A nanobody against a GGDEF domain protein

The starting design was a 118-residue nanobody set against a largely helical face of a GGDEF domain-containing protein from Erysipelotrichaceae. The structures and binding outcomes described here were all computed, and none was tested experimentally.

Target sequence: MYDTIKSEHIHPTFVALGDIDDFKYINDHYGHMCGDYVLVSIATIIKDILFQSVGIVRWGGEEIVLLFEDEDVMMPKAMLEQIRQKIEAFDFNFDDQHIQVTMTFGLSAVLDDVDDAIQNADEHMYQGKRSGKNQIIS

Starting nanobody: QVQLVESGGGLVRPGGSLRLSCAASGSIFSMDIVGWYRQAPGKQRELVARINFFGRTDYADSVKGRFTISRDNAKNAVYLQMNSLKPEDTAVYYCNAKEFDGVLEQYWGQGTQVTVSS

The predicted pose of the binder on its target:
């Protein structure tokens, strides 16, 4: 996936990693079909809000990589906050089971190397997971 | 209830210009995503252009460089400036709006005819 991003001449200025909060619980409690529904629904919400100006890449199942080409961190941060709020408010309804789902994101500027930025974004995301979830760390 | 009202369609010569407008009427409604779709006789409805709340845009390849979508959030309206019009742009143009407010809500206008003919 990272090699594909580089080979397609995408020049991101920011990278975010997002991970669905408590996804193991969702699968264990509601079943893997429900977990798959949640994944598809979240990908659809993100794709519709961000369009093609941001690459959306799944990594490891429930993790999502977002690439931005904005000059200022304020725009990626505002977009991520909108996504976080819309997901939190969304009524995930599977077989009349209504589920609240949240996501945690880590955001990093791309200074020299996209791989370094991805690692930094991942560290920010883990910080968010450990400090309460359902947030954006940058 | 939200209604989308299109205007600005008409007959124009090849190379001419038109500006389409789409405004929401009725209850106050903040559109997350607004777009223009078109449907020519015997063809499937296709995306022409869309704009999100942040001003990011997406265009069909066939209209890039000729059409420009813009949004006026204060008026809850969106516009499509169509320049260098070609006969193949002839279609009914539909406004579409989406909002994520606990669920996905989607609205369509009734359409406005654009005809490009000499």
């Amino acid at each position: 996936m990272y090699d594909t991003i580089k080979s397609e001449h995408i020049h991101p200025t920011f990278v975010a990693l997002g991970d669905i909060d408590d996804f193991k619980y969702i699968n264990d409690h509601y079943g893997h079909m429900c977990g798959d529904y949640v994944l598809v629904s979240i990908a659809t919400i993100i794709k519709d809000i961000l369009f093609q100006s941001v690459g959306i890449v799944r990594w490891g199942g429930e993790e999502i990589v977002l690439l931005f080409e904005d000059e200022d961190v304020m725009m990626p941060k505002a977009m991520l906050e909108q996504i976080r709020q819309k997901i939190e408010a969304f009524d995930f309804n599977f077989d009349d089971q209504h589920i609240q789902v949240t996501m945690t994101f880590g955001l990093s500027a791309v200074l020299d190397d996209v791989d370094d930025a991805i690692q930094n974004a991942d560290e920010h995301m883990y910080q968010g997971k450990r400090s309460g979830k359902n947030q954006i760390i940058s | 209830q939200v209604q989308l009202v299109e205007s600005g369609g008409g007959l124009v010569r090849p190379g001419g210009s038109l500006r389409l407008s789409c405004a929401a009427s009725g209850s106050i409604f903040s559109m997350d995503i607004v777009g223009w779709y078109r449907q020519a006789p015997g063809k499937q409805r296709e995306l022409v252009a869309r704009i999100n709340f942040f001003g990011r845009t997406d265009y069909a390849d066939s209209v890039k460089g000729r059409f420009t979508i813009s949004r006026d959030n204060a008026k809850n309206a969106v516009y499509l400036q169509m320049n260098s019009l070609k006969p193949e742009d002839t279609a009914v143009y539909y406004c579409n709006a989406k909002e994520f407010d606990g669920v996905l809500e989607q609205y369509w206008g009734q359409g406005t005819q654009v005809t490009v003919s000499s």

Residues are numbered sequentially along each chain, not by an antibody scheme. The nanobody's I33, R50, N52 and D58 gathered around the target's F51, while its F54 and F100 lay on separate, mostly hydrophobic helical patches. Its D32, R56 and K98 formed salt bridges with the target's K86, D70 and D48, respectively. Each trial made swaps in the best nanobody so far, the template, and was judged against it.

Trial 1 made the swap F100H in CDR3, where phenylalanine packed against the target's I45, D48, I49 and F90 and its backbone hydrogen-bonded to K86. This was predicted to impair binding severely. No reliable pose emerged, perhaps because the smaller, more polar histidine covered that greasy patch poorly.

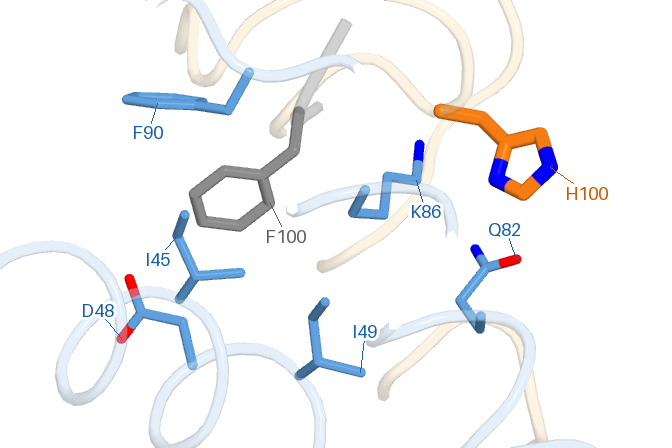
F100H overlaid on the template's pose near the target's I45, I49 and F90, with the old side chain gray, the new one orange and target residues blue. The close-ups each come from a single predicted structure, whose polar contacts are dashed; the text follows the consensus of the predictions, so the two can differ.

Trial 2 tried D58S, replacing a CDR2 aspartate that lay against the target's F51. The swap was expected to hurt badly, and the nanobody could not be placed with confidence. Serine may have been too short, although one packing contact hardly explains so large an effect.

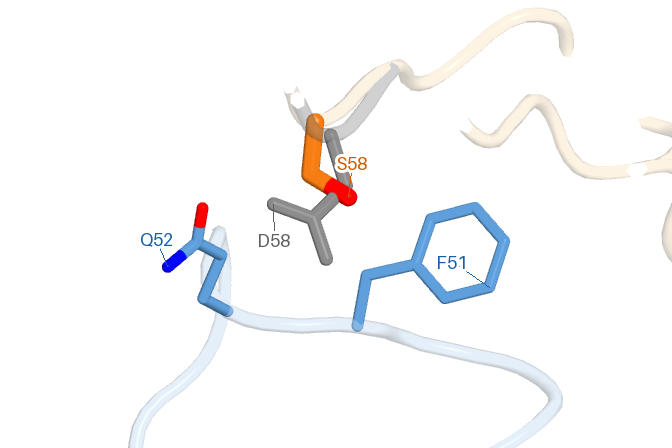
D58S overlaid on the template's pose beside the target's F51 and Q52.

In trial 3, R50V shortened another CDR2 residue resting on the target's F51. Binding was predicted to be greatly impaired, with no dependable pose. Arginine can lay its long chain and flat charged tip along an aromatic ring, a reach that valine probably could not match.

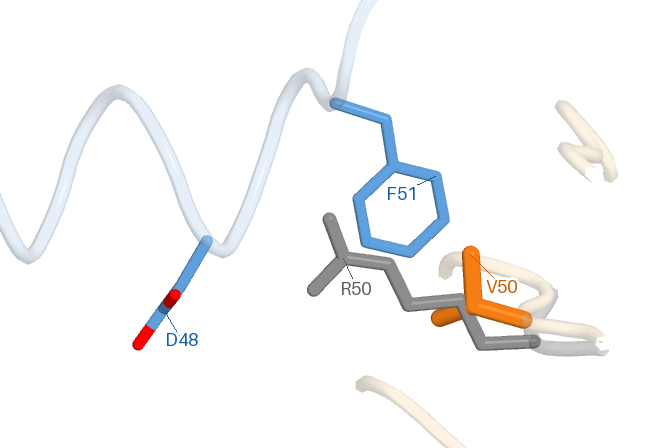
R50V overlaid on the template's pose near the target's D48 and F51.

Trial 4 combined D58Y, next to the target's F51, with F100D, on the patch around its I45 and I49. The pair was expected to hurt greatly and left the pose uncertain. Placing a carboxylate among hydrophobic residues and near the target's D48 was plausibly costly, but the bulky tyrosine could also have contributed.

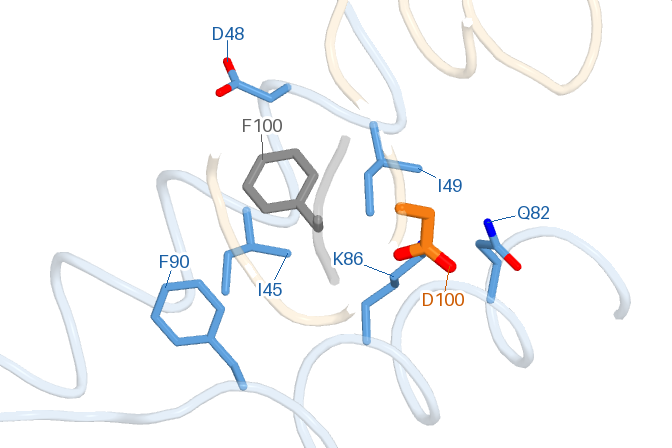
F100D overlaid on the template's pose near the target's I45, D48, I49 and F90.

Trial 5 introduced N52G and V103G. The CDR2 asparagine had hydrogen-bonded to the target's I49 backbone and packed on F51, while the CDR3 valine only grazed F90 and D91. Together they were predicted to impair binding sharply, and no convincing complex formed. Glycine offers no side chain for such contacts, and it may have loosened both loops.

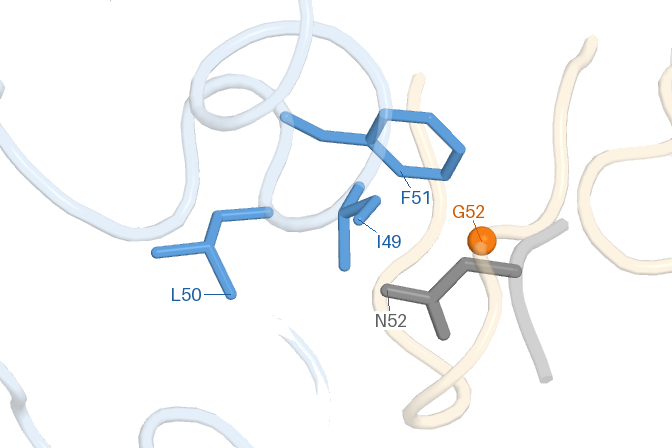
N52G overlaid on the template's pose beside the target's I49, L50 and F51.

Trial 6 trimmed one carbon with I33V, at a CDR1 position touching the target's D48 and F51. This was predicted to improve binding, and the variant became the template. Valine kept the F51 contact and gave up D48, while the nanobody's D32 gained packing against the target's I49 and K86. The smaller side chain may have let the loop settle closer.

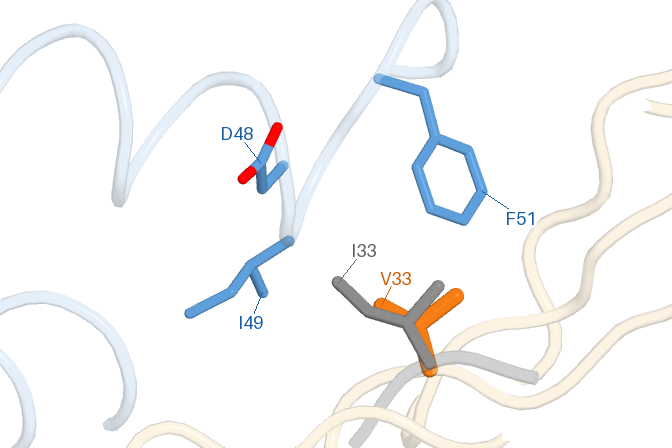
I33V beside the target's D48, I49 and F51.

Trial 7 paired F54Y and R56Y in CDR2. The phenylalanine sat on the target's M75, A78, M79 and Q82, and the arginine lay along S53 and M79 while forming its salt bridge with D70. The combination was expected to hurt. Both tyrosines kept the packing, with Y54 adding hydrogen bonds to the target's Q82 and A78 backbone, and Y56 making one to D70. These bonds may not have repaid the lost charge pair or the cost of burying a hydroxyl.

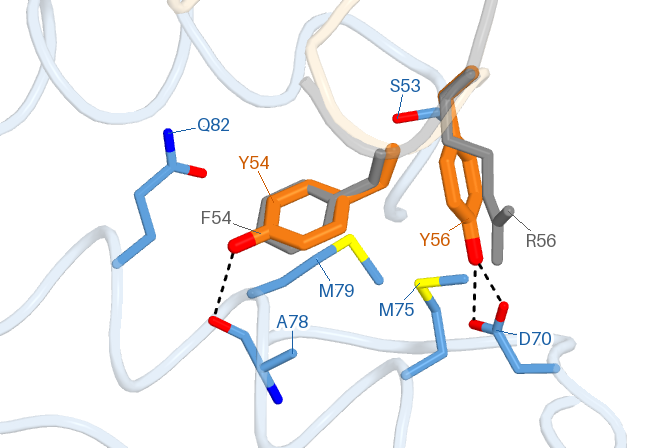
F54Y and R56Y among the target's S53, D70, M75, A78, M79 and Q82.

Trial 8 brought in R50N and V103D, where the old residues had packed on the target's F51 and brushed its F90, respectively. They were predicted to impair binding heavily, leaving no trustworthy pose. The shorter residue at position 50 fitted the pattern of trial 3, though the added charge could have mattered too.

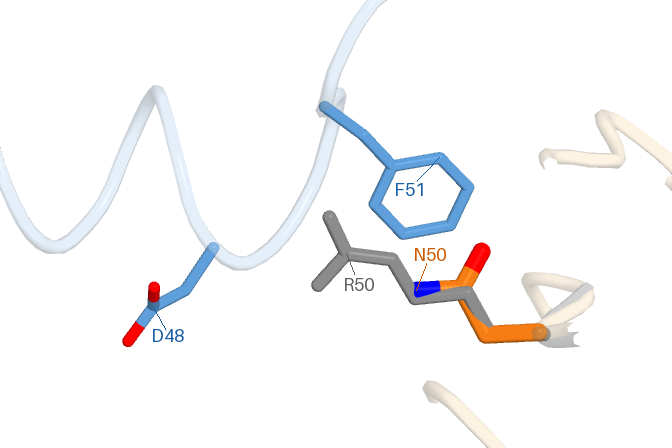
R50N overlaid on the template's pose near the target's D48 and F51.

Trial 9 changed neighbours with R50T and I51N. The arginine leaned on the target's F51, which the isoleucine scarcely reached. These swaps were expected to hurt severely, and the placement was unresolved. Threonine lacked arginine's reach, and since that isoleucine usually faces a nanobody's core, a polar replacement may have unsettled CDR2.

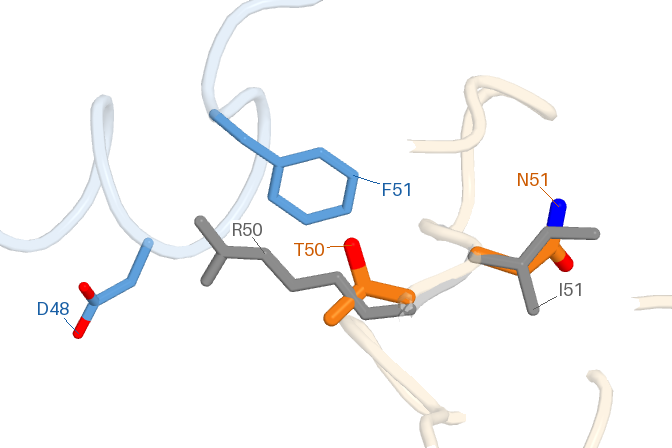
R50T and I51N overlaid on the template's pose near the target's D48 and F51.

Trial 10 tested R56T alone, replacing the arginine that met the target's S53, M79 and D70. It was predicted to impair binding. Threonine packed instead against the target's F51, Q52 and S53, hydrogen-bonding to the last. Elsewhere, the nanobody's N52, F54 and E99 gained contacts with the target's S53, L50 and K86, respectively, while D32 lost its packing on K86. The gains apparently could not replace arginine's reach to D70 and M79.

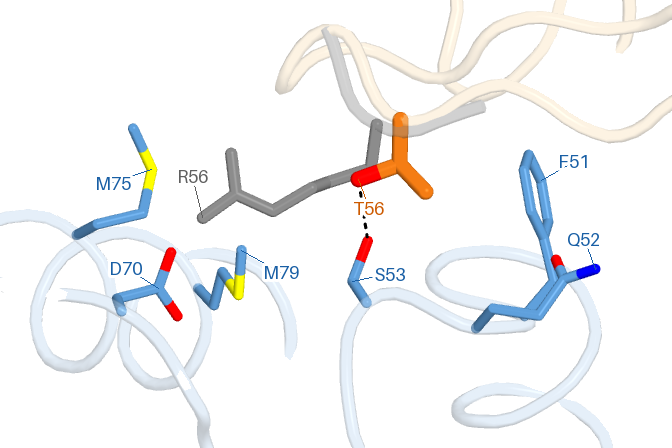
R56T near the target's F51, Q52, S53, D70 and M79.

Trial 11 joined D32T with T57Y. The CDR1 aspartate packed on the target's I49 and K86, hydrogen-bonded to Q82 and paired with K86's charge, whereas the CDR2 threonine just skimmed F51. The two were expected to hurt greatly, and no credible pose remained. A neutral residue at position 32 could not keep the salt bridge, a likely cause, though crowding by tyrosine was not excluded.

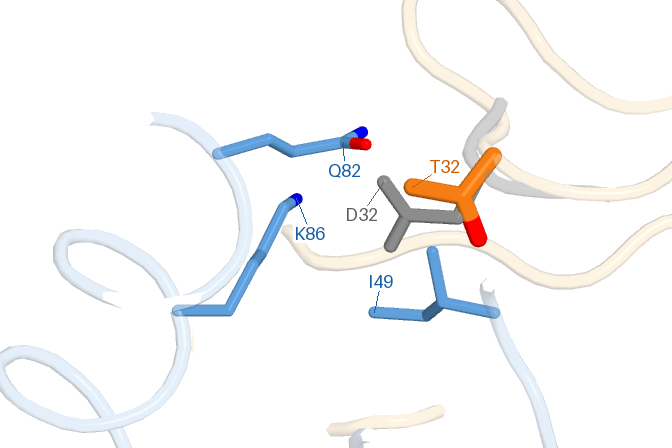
D32T overlaid on the template's pose beside the target's I49, Q82 and K86.

Trial 12 altered CDR3 with F100P and L104I. The phenylalanine covered the target's I45, D48, I49 and F90, while the leucine had only glancing contact with F90. Binding was predicted to be severely impaired, with no secure placement. Proline removes the aromatic ring and constrains the backbone, making it the likelier culprit, although it was not tried alone.

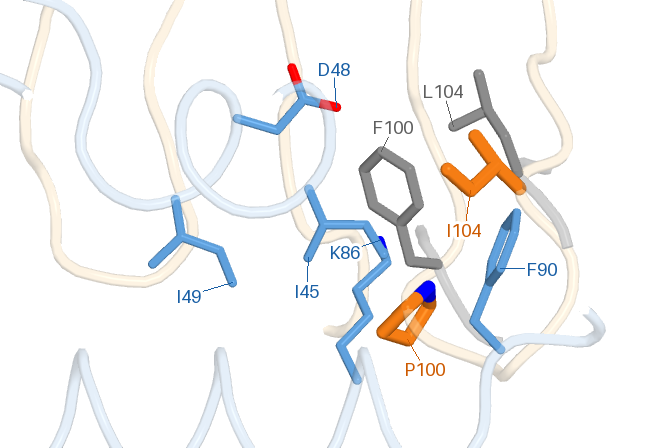
F100P and L104I with the target's I45, D48, I49, K86 and F90.

Trial 13 made F100Y, on the same target patch, together with Q106E, at a CDR3 position with no lasting target contact. The pair was expected to help, and both swaps entered the template. Tyrosine preserved the packing and the backbone bond to the target's K86 and added a hydrogen bond to D48, while E106 still made no stable contact. A ring with a polar tip plausibly suited this acid-edged hydrophobic patch, but the two contributions were not separated.

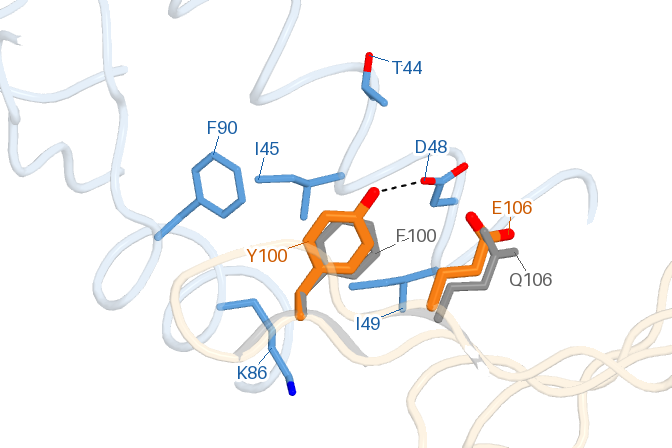
F100Y and Q106E with the target's I45, D48, I49, K86 and F90.

Trial 14 combined N52D, at the residue bonded to the target's I49 backbone, with Y100W, at the ring bonded to its D48. This was predicted to impair binding drastically, and the pose became unreliable. Aspartate cannot donate a hydrogen bond to a backbone carbonyl as asparagine can, and tryptophan may have been too bulky.

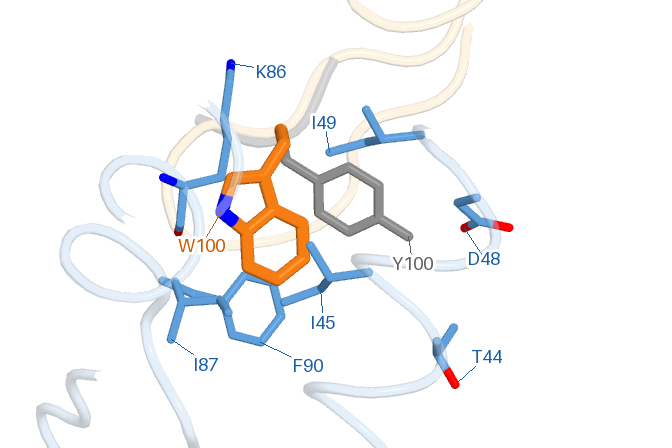
Y100W overlaid on the template's pose near the target's T44, I45, D48, I49 and F90.

Trial 15 coupled Y100W, on the patch around the target's I49, with G102D, where glycine made a backbone-to-backbone hydrogen bond with the target's D91. The swaps were expected to hurt badly. Yet tryptophan kept all of tyrosine's contacts and also reached T44, and the backbone bond to D91 survived, so the contacts did not explain the result. Repulsion from D91, loop strain without glycine, or the larger ring could each have contributed.

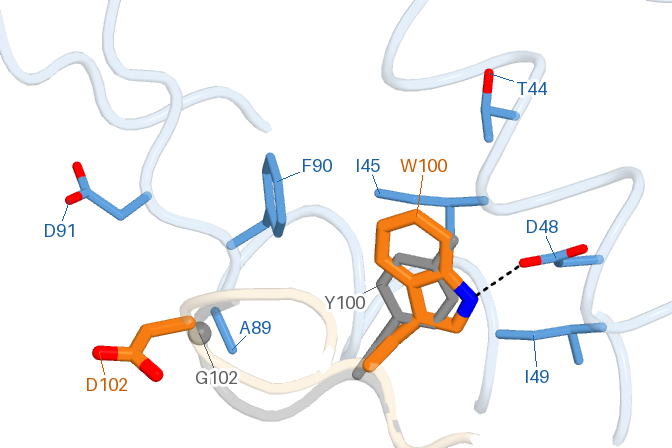
Y100W and G102D near the target's T44, I45, D48, F90 and D91.

Trial 16 used R56M and L104Y, replacing the partner of the target's D70 and a leucine on the fringe of its F90. The prediction was impaired binding. Methionine kept the packing on the target's S53 and M79 but lost the salt bridge, and tyrosine only brushed D48 and F90. The nanobody's K98 also lost its bridge to D48. As in trials 7 and 10, the missing positive charge at position 56 offered a likely explanation.

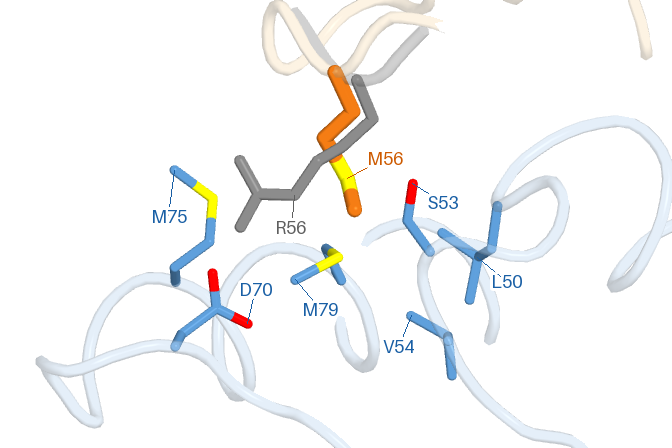
R56M near the target's S53, D70, M75 and M79.

In trial 17, F54P replaced the ring lying on the target's M75, A78, M79 and Q82. It was expected to hurt substantially. Proline touched the same residues, but the nanobody's D32 and Y100 both lost their packing on the target's I49. The small, rigid residue probably filled the patch less well and shifted how the nanobody sat.

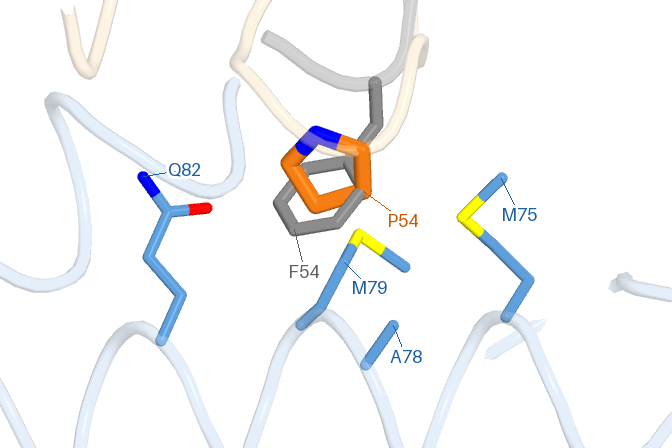
F54P against the target's M75, A78, M79 and Q82.

Trial 18 made F54H and Y100H, changing the rings on the target's M75/M79 and I45/I49 patches. The pair was predicted to impair binding greatly, and no well-defined pose resulted. Histidine probably supplied too little hydrophobic surface, echoing trial 1, though its effect at position 54 was not isolated.

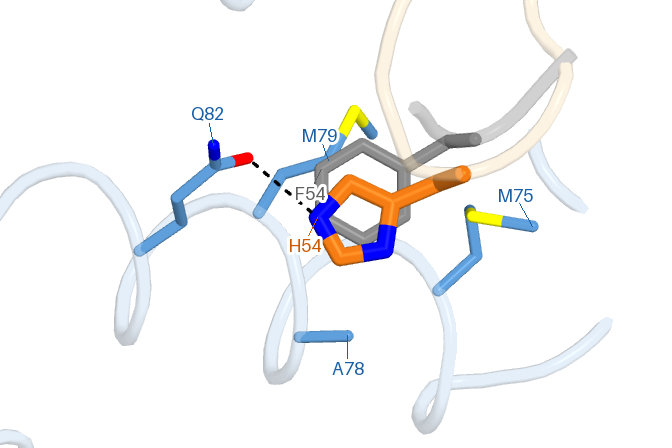
F54H overlaid on the template's pose near the target's M75, A78, M79 and Q82.

The best design overall came from trial 13 and carried I33V, F100Y and Q106E. It was predicted to bind far better than the start, with a confidently modelled interface that also included a salt bridge from its E99 to the target's K86.

Final nanobody: QVQLVESGGGLVRPGGSLRLSCAASGSIFSMDVVGWYRQAPGKQRELVARINFFGRTDYADSVKGRFTISRDNAKNAVYLQMNSLKPEDTAVYYCNAKEYDGVLEEYWGQGTQVTVSS

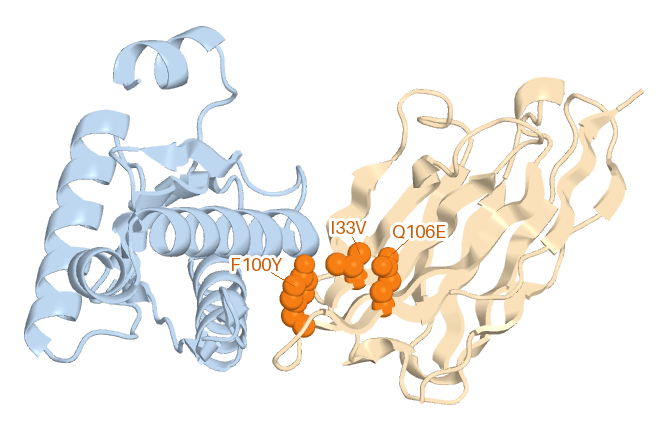
The whole final complex, with the target pale blue, the nanobody pale orange and side chains that differ from the start as orange spheres.

The predictions favored two aromatic anchors on the binder: phenylalanine at 54 for the target's methionine-rich patch, and tyrosine at 100 to cover I45, I49 and F90 while bonding to D48. Around the target's F51, they favored a compact valine at binder position 33, a long arginine at 50, an asparagine at 52 to bond with the I49 backbone, and aspartate at 58. The preferred design also matched charges, with its D32 and E99 facing the target's K86, R56 facing D70 and K98 facing D48, and it kept glycine at 102 beside the target's D91.

The predictions argued against small or strongly polar residues at either anchor, short side chains at 50 and neutral ones at 56, although several of these were tried only in pairs. Extra contacts did not reliably improve predicted binding, and the successful swaps were conservative ones that preserved the existing packing on the anchors and the salt bridges.